# Binder substitutions against a bacterial DUF2442 domain-containing protein

Target, a bacterial DUF2442 domain-containing protein: MKKVISALANDDFTLELTFDDCSVRRFDVKPYLEKGIFTELKDLDYYKDFRIVFDTVQWRNGQDFAPETLYFESVEINMDALAEV

Starting binder: SKETVKEVLRMQKEGKSVAQQQRYLVEVALKELAEETGGKPSEEQAMEYIRIADKKASDYFYEGPPSEEELEELAEEVEEAKEKMKKKVKESN

Modelled complex:
């Protein structure tokens, strides 16, 4: 089972996530912005005010994602290009 | 299973988050697969089953708190996926 170590919220509603297997991935939040409690994430200031709890990203009013959802619905970011100097 | 549905409903009443409820359901599903196949799923098969179970749960949990009826439907879908994965595990052995 995967664990989120850190996250960066971009203004375009993508999250850049670092998982416990050292992978870095980009997750698109936009499909969820019309779903129930996640509609509050449309407020950019609110969306950027998150914490890492229970091995995942959680917002103030309790919105979160299962770490597996974040992992399997995201795309890997290629960080190796920076290390090839 | 019906016991999984009851526990998720209890978690909802306790105010547990989507991640806590969904992860619990997926963890139980993986445990049942491993028990029913005698611990023989490969790491790749386990990851595939986790992906499938998480996807099925996601159709319910991110739309708002699922009702008991919706959790029962989810449990049936996860059970069907388990039976298919059990066949793949048996064919691999």
């Amino acid at each position: 089972m995967k664990k989120v170590i850190s996250a960066l919220a971009n203004d375009d509603f993508t999250l850049e996530l670092t998982f416990d297997d050292c992978s870095v991935r980009r997750f698109d939040v936009k499909p969820y912005l019309e779903k129930g409690i996640f509609t509050e994430l449309k407020d950019l200031d609110y969306y950027k005010d998150f914490r890492i709890v229970f091995d995942t990203v959680q917002w103030r009013n309790g919105q979160d994602f299962a770490p597996e959802t974040l992992y399997f619905e995201s795309v890997e970011i290629n960080m190796d290009a920076l290390a090839e100097v | 299973s019906k016991e999984t549905v009851k526990e998720v409903l209890r978690m909802q009443k306790e105010g547990k988050s989507v991640a806590q409820q969904q992860r619990y359901l997926v963890e139980v599903a993986l445990k049942e697969l491993a028990e029913e196949t005698g611990g023989k799923p490969s790491e790749e098969q386990a990851m595939e089953y986790i992906r499938i179970a998480d996807k099925k749960a996601s159709d319910y949990f991110y739309e708002g708190p699922p009702s008991e009826e919706e959790l029962e439907e989810l449990a049936e879908e996860v059970e069907e996926a388990k039976e298919k994965m059990k066949k793949k595990v048996k064919e691999s052995n």

All structures here are modeled, and every effect on binding is a prediction drawn from them rather than a measurement.

## R51→K

Binder R51, in helix 3, packs against target F72. With R51→K, predicted affinity matches that of the starting design, which remains the baseline. Lysine keeps the contact, suggesting that either long, basic side chain can lie against this ring.

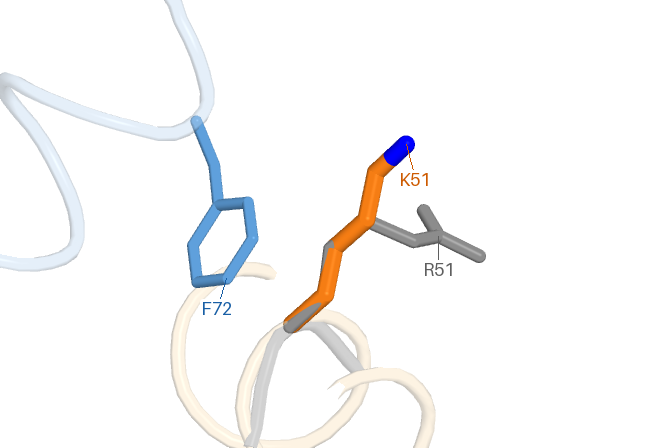
R51→K beside target F72, with the old side chain in gray, the new one in orange and target residues in blue. Only one of the repeated predictions is pictured each time, with dashes for its possible hydrogen bonds; the text counts only contacts that most of the models share.

## D54→F

Binder D54, in helix 3, hydrogen-bonds to the backbone and side chain of target T69 and rests against both T69 and the like-charged E68. The predicted verdict on D54→F is an impaired binder, and it is not kept.

Phenylalanine packs on target A66 and E68 but cannot make the hydrogen bonds. Binder A19 gains contact with target A66, while binder Y62 loses its bond to target T69 and binder V26 leaves target M1. The polar network around T69 appears to be worth more than relief from charge repulsion.

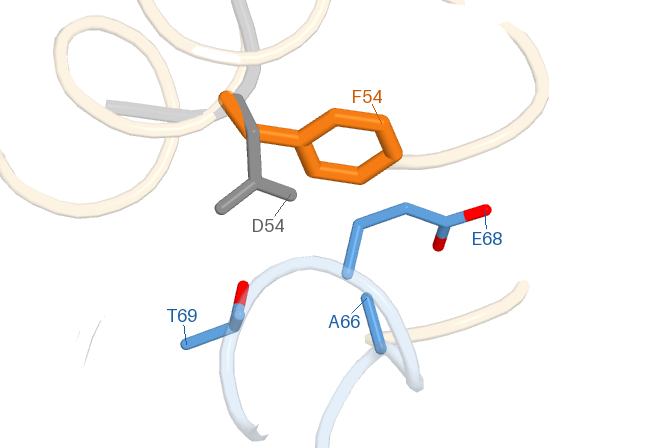
D54→F with target A66, E68 and T69.

## A19→M

Binder A19, in helix 2, sits against target D64 and hydrogen-bonds to it through its own backbone. If A19→M is introduced, binding is expected to suffer greatly, so alanine stays.

Methionine keeps both interactions and also reaches target T56, F65 and A66, but the pose shifts. Binder V18, Q20 and R23 lose their contacts with target D64, F54 and M1, respectively. The larger side chain probably makes room for itself at its neighbors' expense.

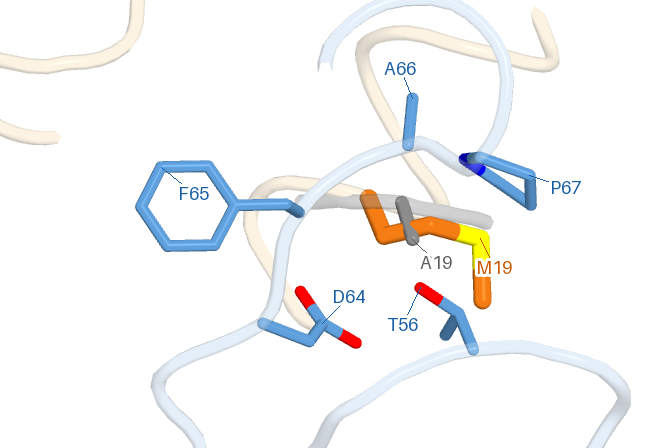
A19→M with target T56, D64, F65, A66 and P67.

## Y62→S

Binder Y62, in helix 3, packs among target Y32, F38, F65 and T69, and hydrogen-bonds to T69 and the A66 backbone. The Y62→S substitution sharply reduces predicted affinity and is dropped. The model no longer places the binder reliably. Serine has a hydroxyl, but presumably can neither fill the aromatic site nor reach the same partners.

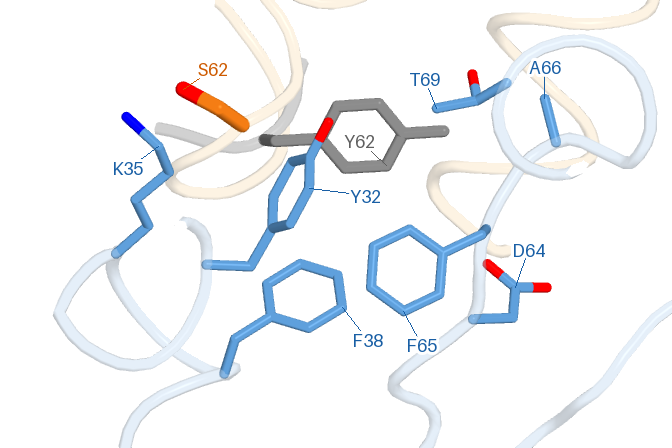
Y62→S overlaid on the baseline pose, with target Y32, K35, F38, D64, F65, A66 and T69.

## A19→W

This variant puts tryptophan in place of the binder alanine that lies against target D64. With A19→W, computed affinity falls far below the baseline, which is unchanged. No dependable binding arrangement emerges. The indole is probably too bulky for a spot where the binder backbone comes so close to the target.

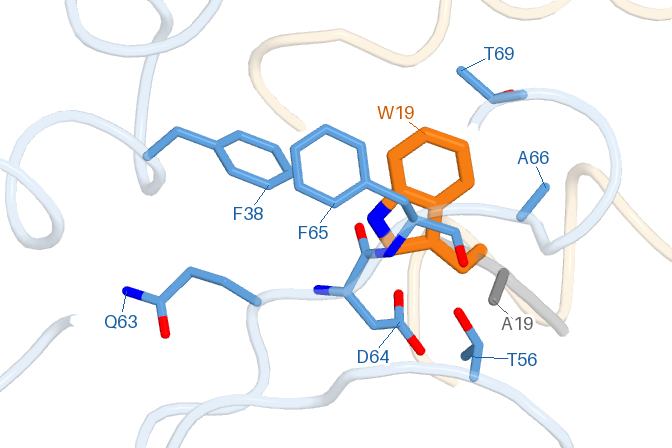
A19→W overlaid on the baseline pose, with target residues including T56, D64, F65 and A66.

## E63→D

Binder E63, in helix 3, packs on target K35 and forms a salt bridge with it. E63→D is predicted to give an equivalent binder, and the baseline keeps glutamate. The shorter aspartate only grazes target K35 and G36, which suggests that the salt bridge contributes little.

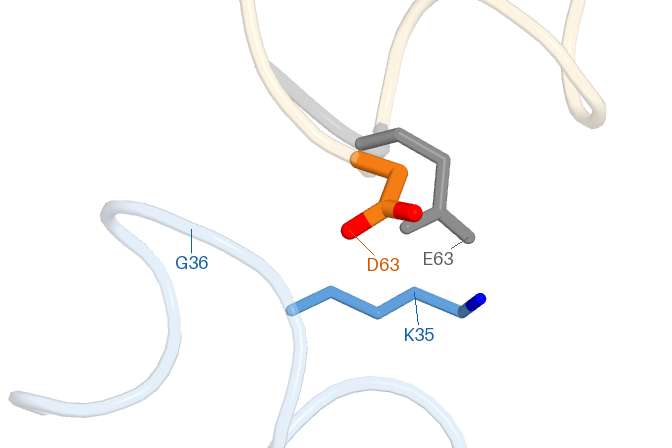
E63→D with target K35 and G36.

## R23→Y/Y62→F

Binder R23, in helix 2, forms salt bridges with target D55 and E68, hydrogen-bonds to the K2 backbone and packs on M1 and P67. Binder Y62 occupies the site lined by target Y32, F38 and F65. If R23→Y/Y62→F is introduced, the prediction is severe impairment, and neither substitution is retained.

The binder's placement becomes uncertain. The pair removes both the charge that complements target D55 and E68 and the hydroxyl that can bond to target A66 and T69. Either loss could be responsible.

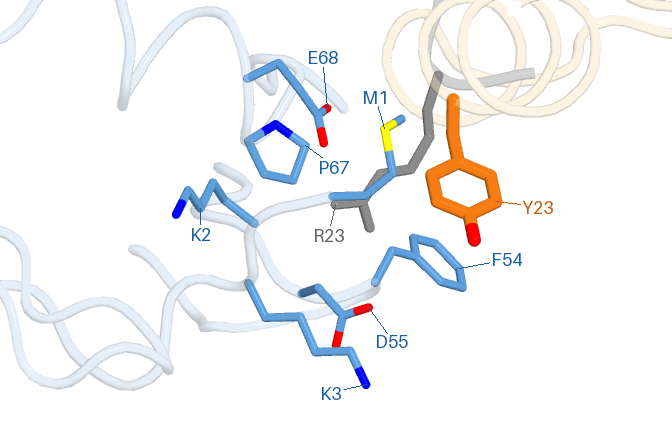
The R23→Y substitution overlaid on the baseline pose, with target M1, K2, K3, F54, D55, P67 and E68.

## A19→V

Valine adds a branch next to the stretch of binder backbone that bonds to target D64. The A19→V substitution greatly lowers predicted affinity and is set aside.

Valine packs on target D64, F65 and A66, but the backbone hydrogen bonds from binder positions 18 and 19 to D64 both disappear. Binder Q20 also leaves target F54, and binder Q22 leaves target A66. Even modest added bulk seems to hold the start of helix 2 away from the target.

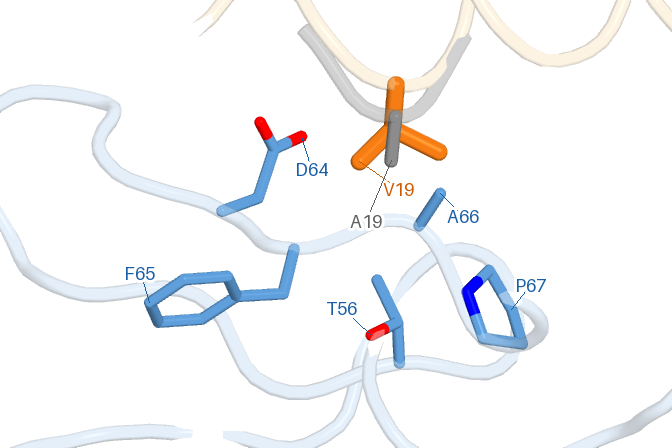
A19→V with target T56, D64, F65, A66 and P67.

## A19→F/Y62→W

This variant enlarges both binder A19, against target D64, and binder Y62, among target Y32, F38 and F65. With A19→F/Y62→W, modeled affinity drops steeply, and the baseline stands. The model settles on no trustworthy complex. Crowding is plausible at either site, so the pair does not show whether tryptophan alone would be tolerated at position 62.

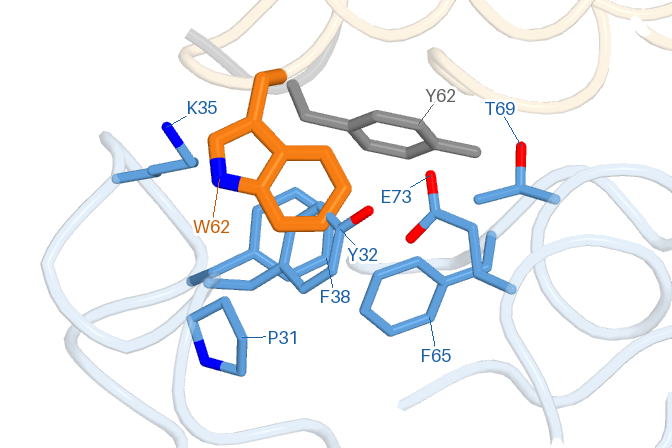
The Y62→W substitution overlaid on the baseline pose, with target residues including Y32, F38, F65 and T69.

## A75→L

Binder A75 lies in helix 4 and makes no consistent contact with the target. The predicted verdict on A75→L is an improved binder, and this variant becomes the baseline. Leucine makes no lasting target contact either, so the interface does not explain the gain. It may improve packing within the binder.

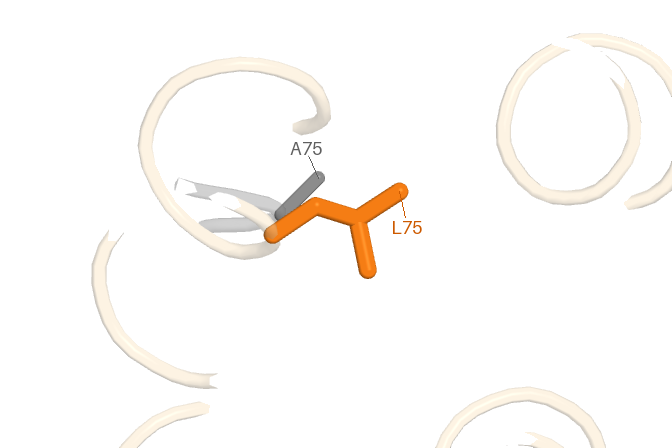
A75→L, with no target residue near enough to be drawn.

## A19→F

Phenylalanine now replaces binder A19, beside target D64, as the only change to the new baseline. If A19→F is introduced, predicted binding is heavily impaired, and the substitution is not adopted.

The backbone bond to target D64 survives, and the ring packs on target F54, T56, A66 and P67. Binder R23, however, loses its hold on target P67 and the K2 backbone. The ring likely intrudes on space that the arginine uses.

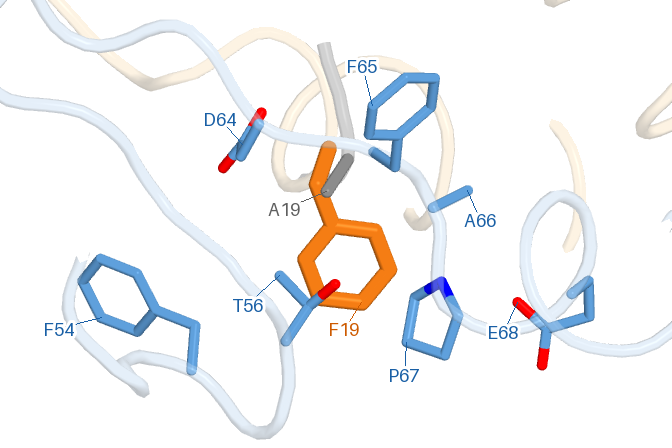
A19→F with target F54, T56, D64, F65, A66, P67 and E68.

## K16→E/Q20→E

Binder K16 sits in a loop with no regular target contact, and binder Q20, in helix 2, packs on target F54. The K16→E/Q20→E pair is predicted to be neutral for affinity and is not carried forward. E16 still has no steady partner, and E20 keeps the contact with target F54. That contact may depend more on the side chain's aliphatic stem than on its tip.

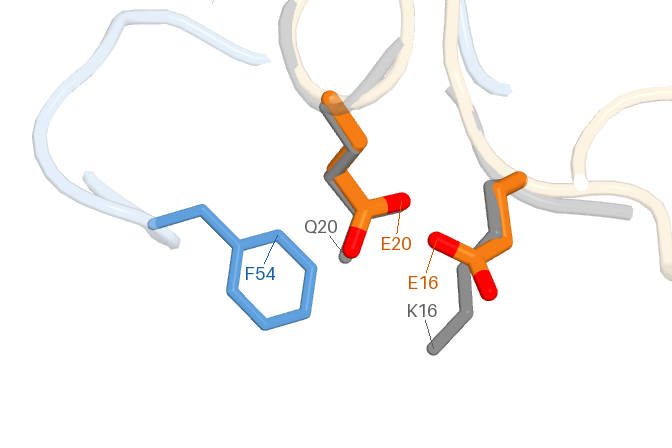
K16→E/Q20→E, with target F54 drawn.

## Y62→Q

Glutamine replaces the binder tyrosine that contacts target Y32, F38, F65, A66 and T69. With Y62→Q, expected affinity is far lower than the baseline's, so tyrosine stays. The binding orientation becomes unreliable, as it does with serine. Hydrogen-bonding ability alone seems insufficient here without a ring to fill the site.

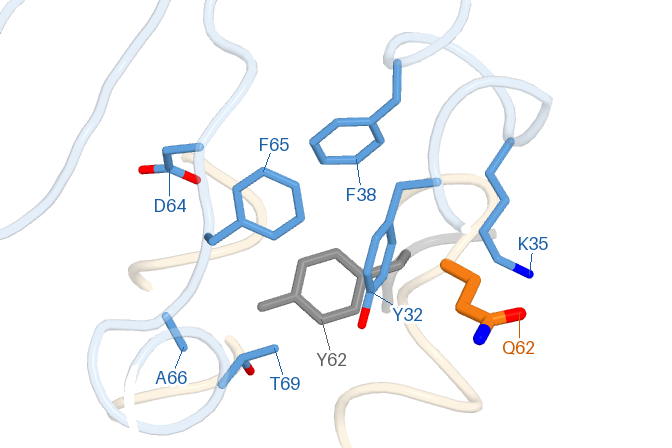
Y62→Q overlaid on the baseline pose, with target Y32, K35, F38, D64, F65, A66 and T69.

## R23→Q/R51→K

Binder R23 bridges target D55 and E68, and binder R51 lies against target F72. R23→Q/R51→K is predicted to give a much poorer binder and is discarded.

The model cannot position this variant with confidence. Because R51→K alone is neutral in the starting design, R23→Q is the likelier cause. Glutamine is shorter than arginine and has no charge with which to form the salt bridges.

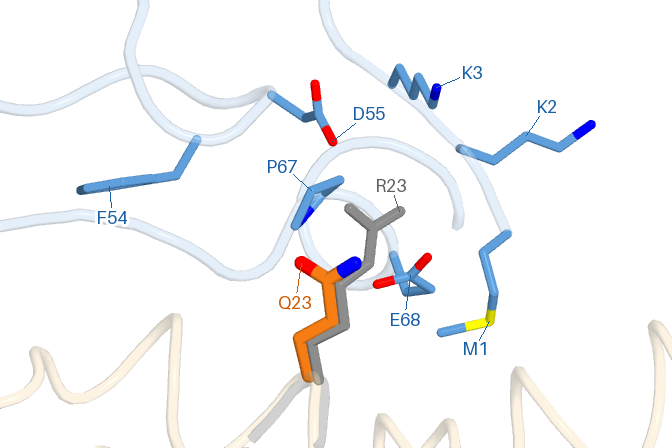
The R23→Q substitution overlaid on the baseline pose, with target M1, K2, K3, F54, D55, P67 and E68.

## T4→V/Q20→R

Binder T4, in helix 1, has no persistent target contact, while binder Q20 rests on target F54. If T4→V/Q20→R is introduced, binding is expected to improve. Both substitutions join A75→L in the baseline.

V4 stays out of the interface and R20 still packs on target F54, so the contacts offer no clear explanation. Arginine might interact favorably with the aromatic ring, or valine might help the binder's own packing. Neither is tested alone.

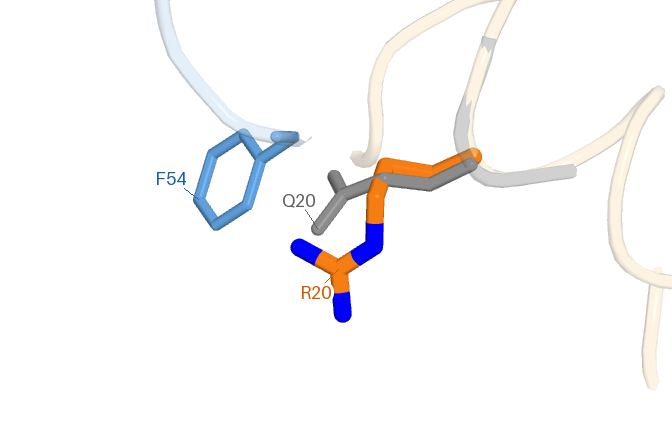
The Q20→R substitution with target F54.

## M47→W

Binder M47, in helix 3, packs on target K2 and F72 in the current baseline. The M47→W substitution reduces computed affinity, and methionine is retained. Tryptophan keeps both contacts and adds target Y71, but binder I50 loses its contact with target E68. The rigid ring may disturb the seating of helix 3 where flexible methionine can adapt.

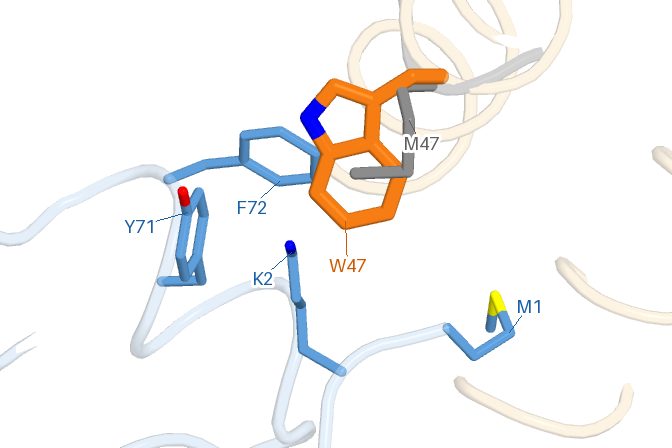
M47→W with target M1, K2, Y71 and F72.

## A19→N/E27→W

Both positions are in binder helix 2, where A19 meets target D64 and E27 packs on target M1. With A19→N/E27→W, predicted affinity decreases sharply, and neither change is kept. No credible docked arrangement results. Asparagine is larger than alanine, which fits the earlier pattern at position 19, but its effect cannot be separated from that of the tryptophan.

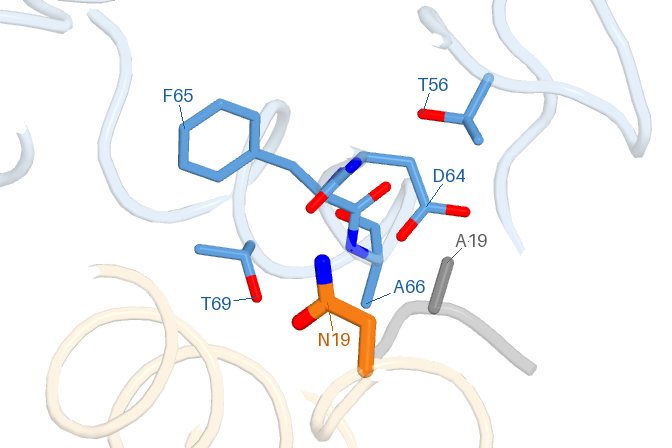
The A19→N substitution overlaid on the baseline pose, with target T56, D64, F65, A66 and T69.

## I50→F

Binder I50, in helix 3, packs on target M1 and E68. The predicted verdict on I50→F is a greatly impaired binder, and the baseline holds.

Phenylalanine keeps those contacts, and both it and binder D54 now touch target F72. Binder V26, meanwhile, loses target M1. The ring may upset the way helices 2 and 3 fit around the target's N-terminus, although the contact changes are modest for so large a drop.

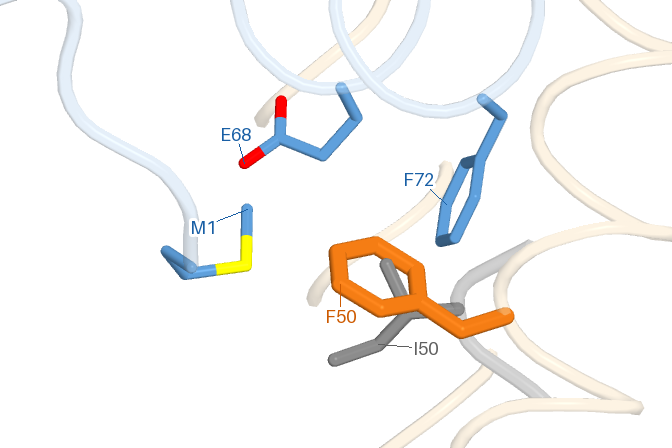
I50→F with target M1, E68 and F72.

## A19→F/M47→D

Binder A19 lies against target D64, and binder M47 against target K2 and F72. If A19→F/M47→D is introduced, a major impairment is predicted, and the pair is not adopted.

D47 forms a salt bridge with target K2 and still touches F72. F19 keeps its backbone bond to target D64 and packs on T56, D64, A66 and P67, but binder V18 loses its bond to D64 and binder R23 leaves P67. A19→F alone is already very costly in the models, so the value of the new salt bridge remains unknown.

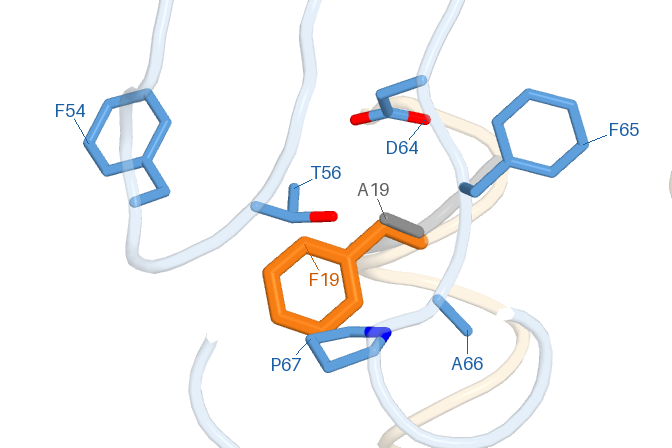
The A19→F substitution with target F54, T56, D64, F65, A66 and P67.

## The resulting design

Best design overall: SKEVVKEVLRMQKEGKSVARQQRYLVEVALKELAEETGGKPSEEQAMEYIRIADKKASDYFYEGPPSEEELEELLEEVEEAKEKMKKKVKESN

This design carries T4→V/Q20→R/A75→L and is predicted to bind far better than the starting design, with a confidently modeled interface. Its target contacts are nearly unchanged, and only position 20 among the substituted sites touches the target.

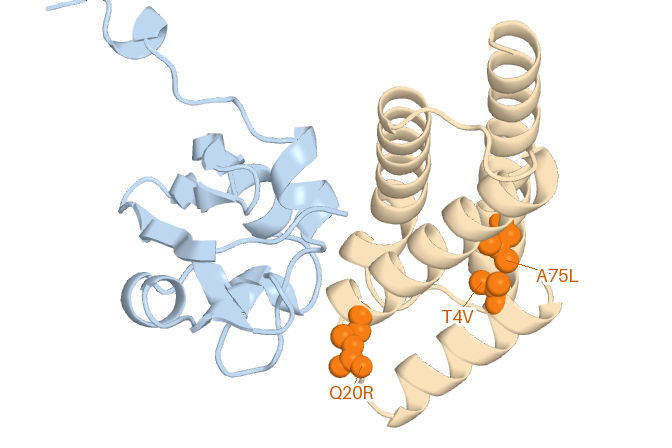
The final complex, with the target in pale blue, the binder in pale orange and side chains that differ from the start as orange spheres.

## What this target wants from a binder

The predictions favor a close approach to target D64, with hydrogen bonds from binder S17 and the backbones of V18 and A19. Position 19 should stay small, since every variant with a larger residue there fares much worse.

They also favor tyrosine at binder position 62, with its ring among target Y32, F38 and F65 and its hydroxyl within reach of A66 and T69. Binder Q22, D54 and S58 complete the polar network around target T69, and aspartate is preferred to phenylalanine at 54 despite the nearby target E68. Arginine at binder position 23 complements target D55 and E68, though the evidence for it comes only from paired substitutions.

Around target M1, K2 and F72, the models prefer binder M47 and I50 to larger aromatics. There is more latitude at binder position 51, which accepts lysine, at 63, which accepts aspartate, and at 20, where glutamine, glutamate and arginine all pack on target F54.

The main thing to avoid is bulk that adds contacts while displacing existing ones. The predictions instead favor preserving this interface and exploring positions outside it, as with leucine at binder position 75.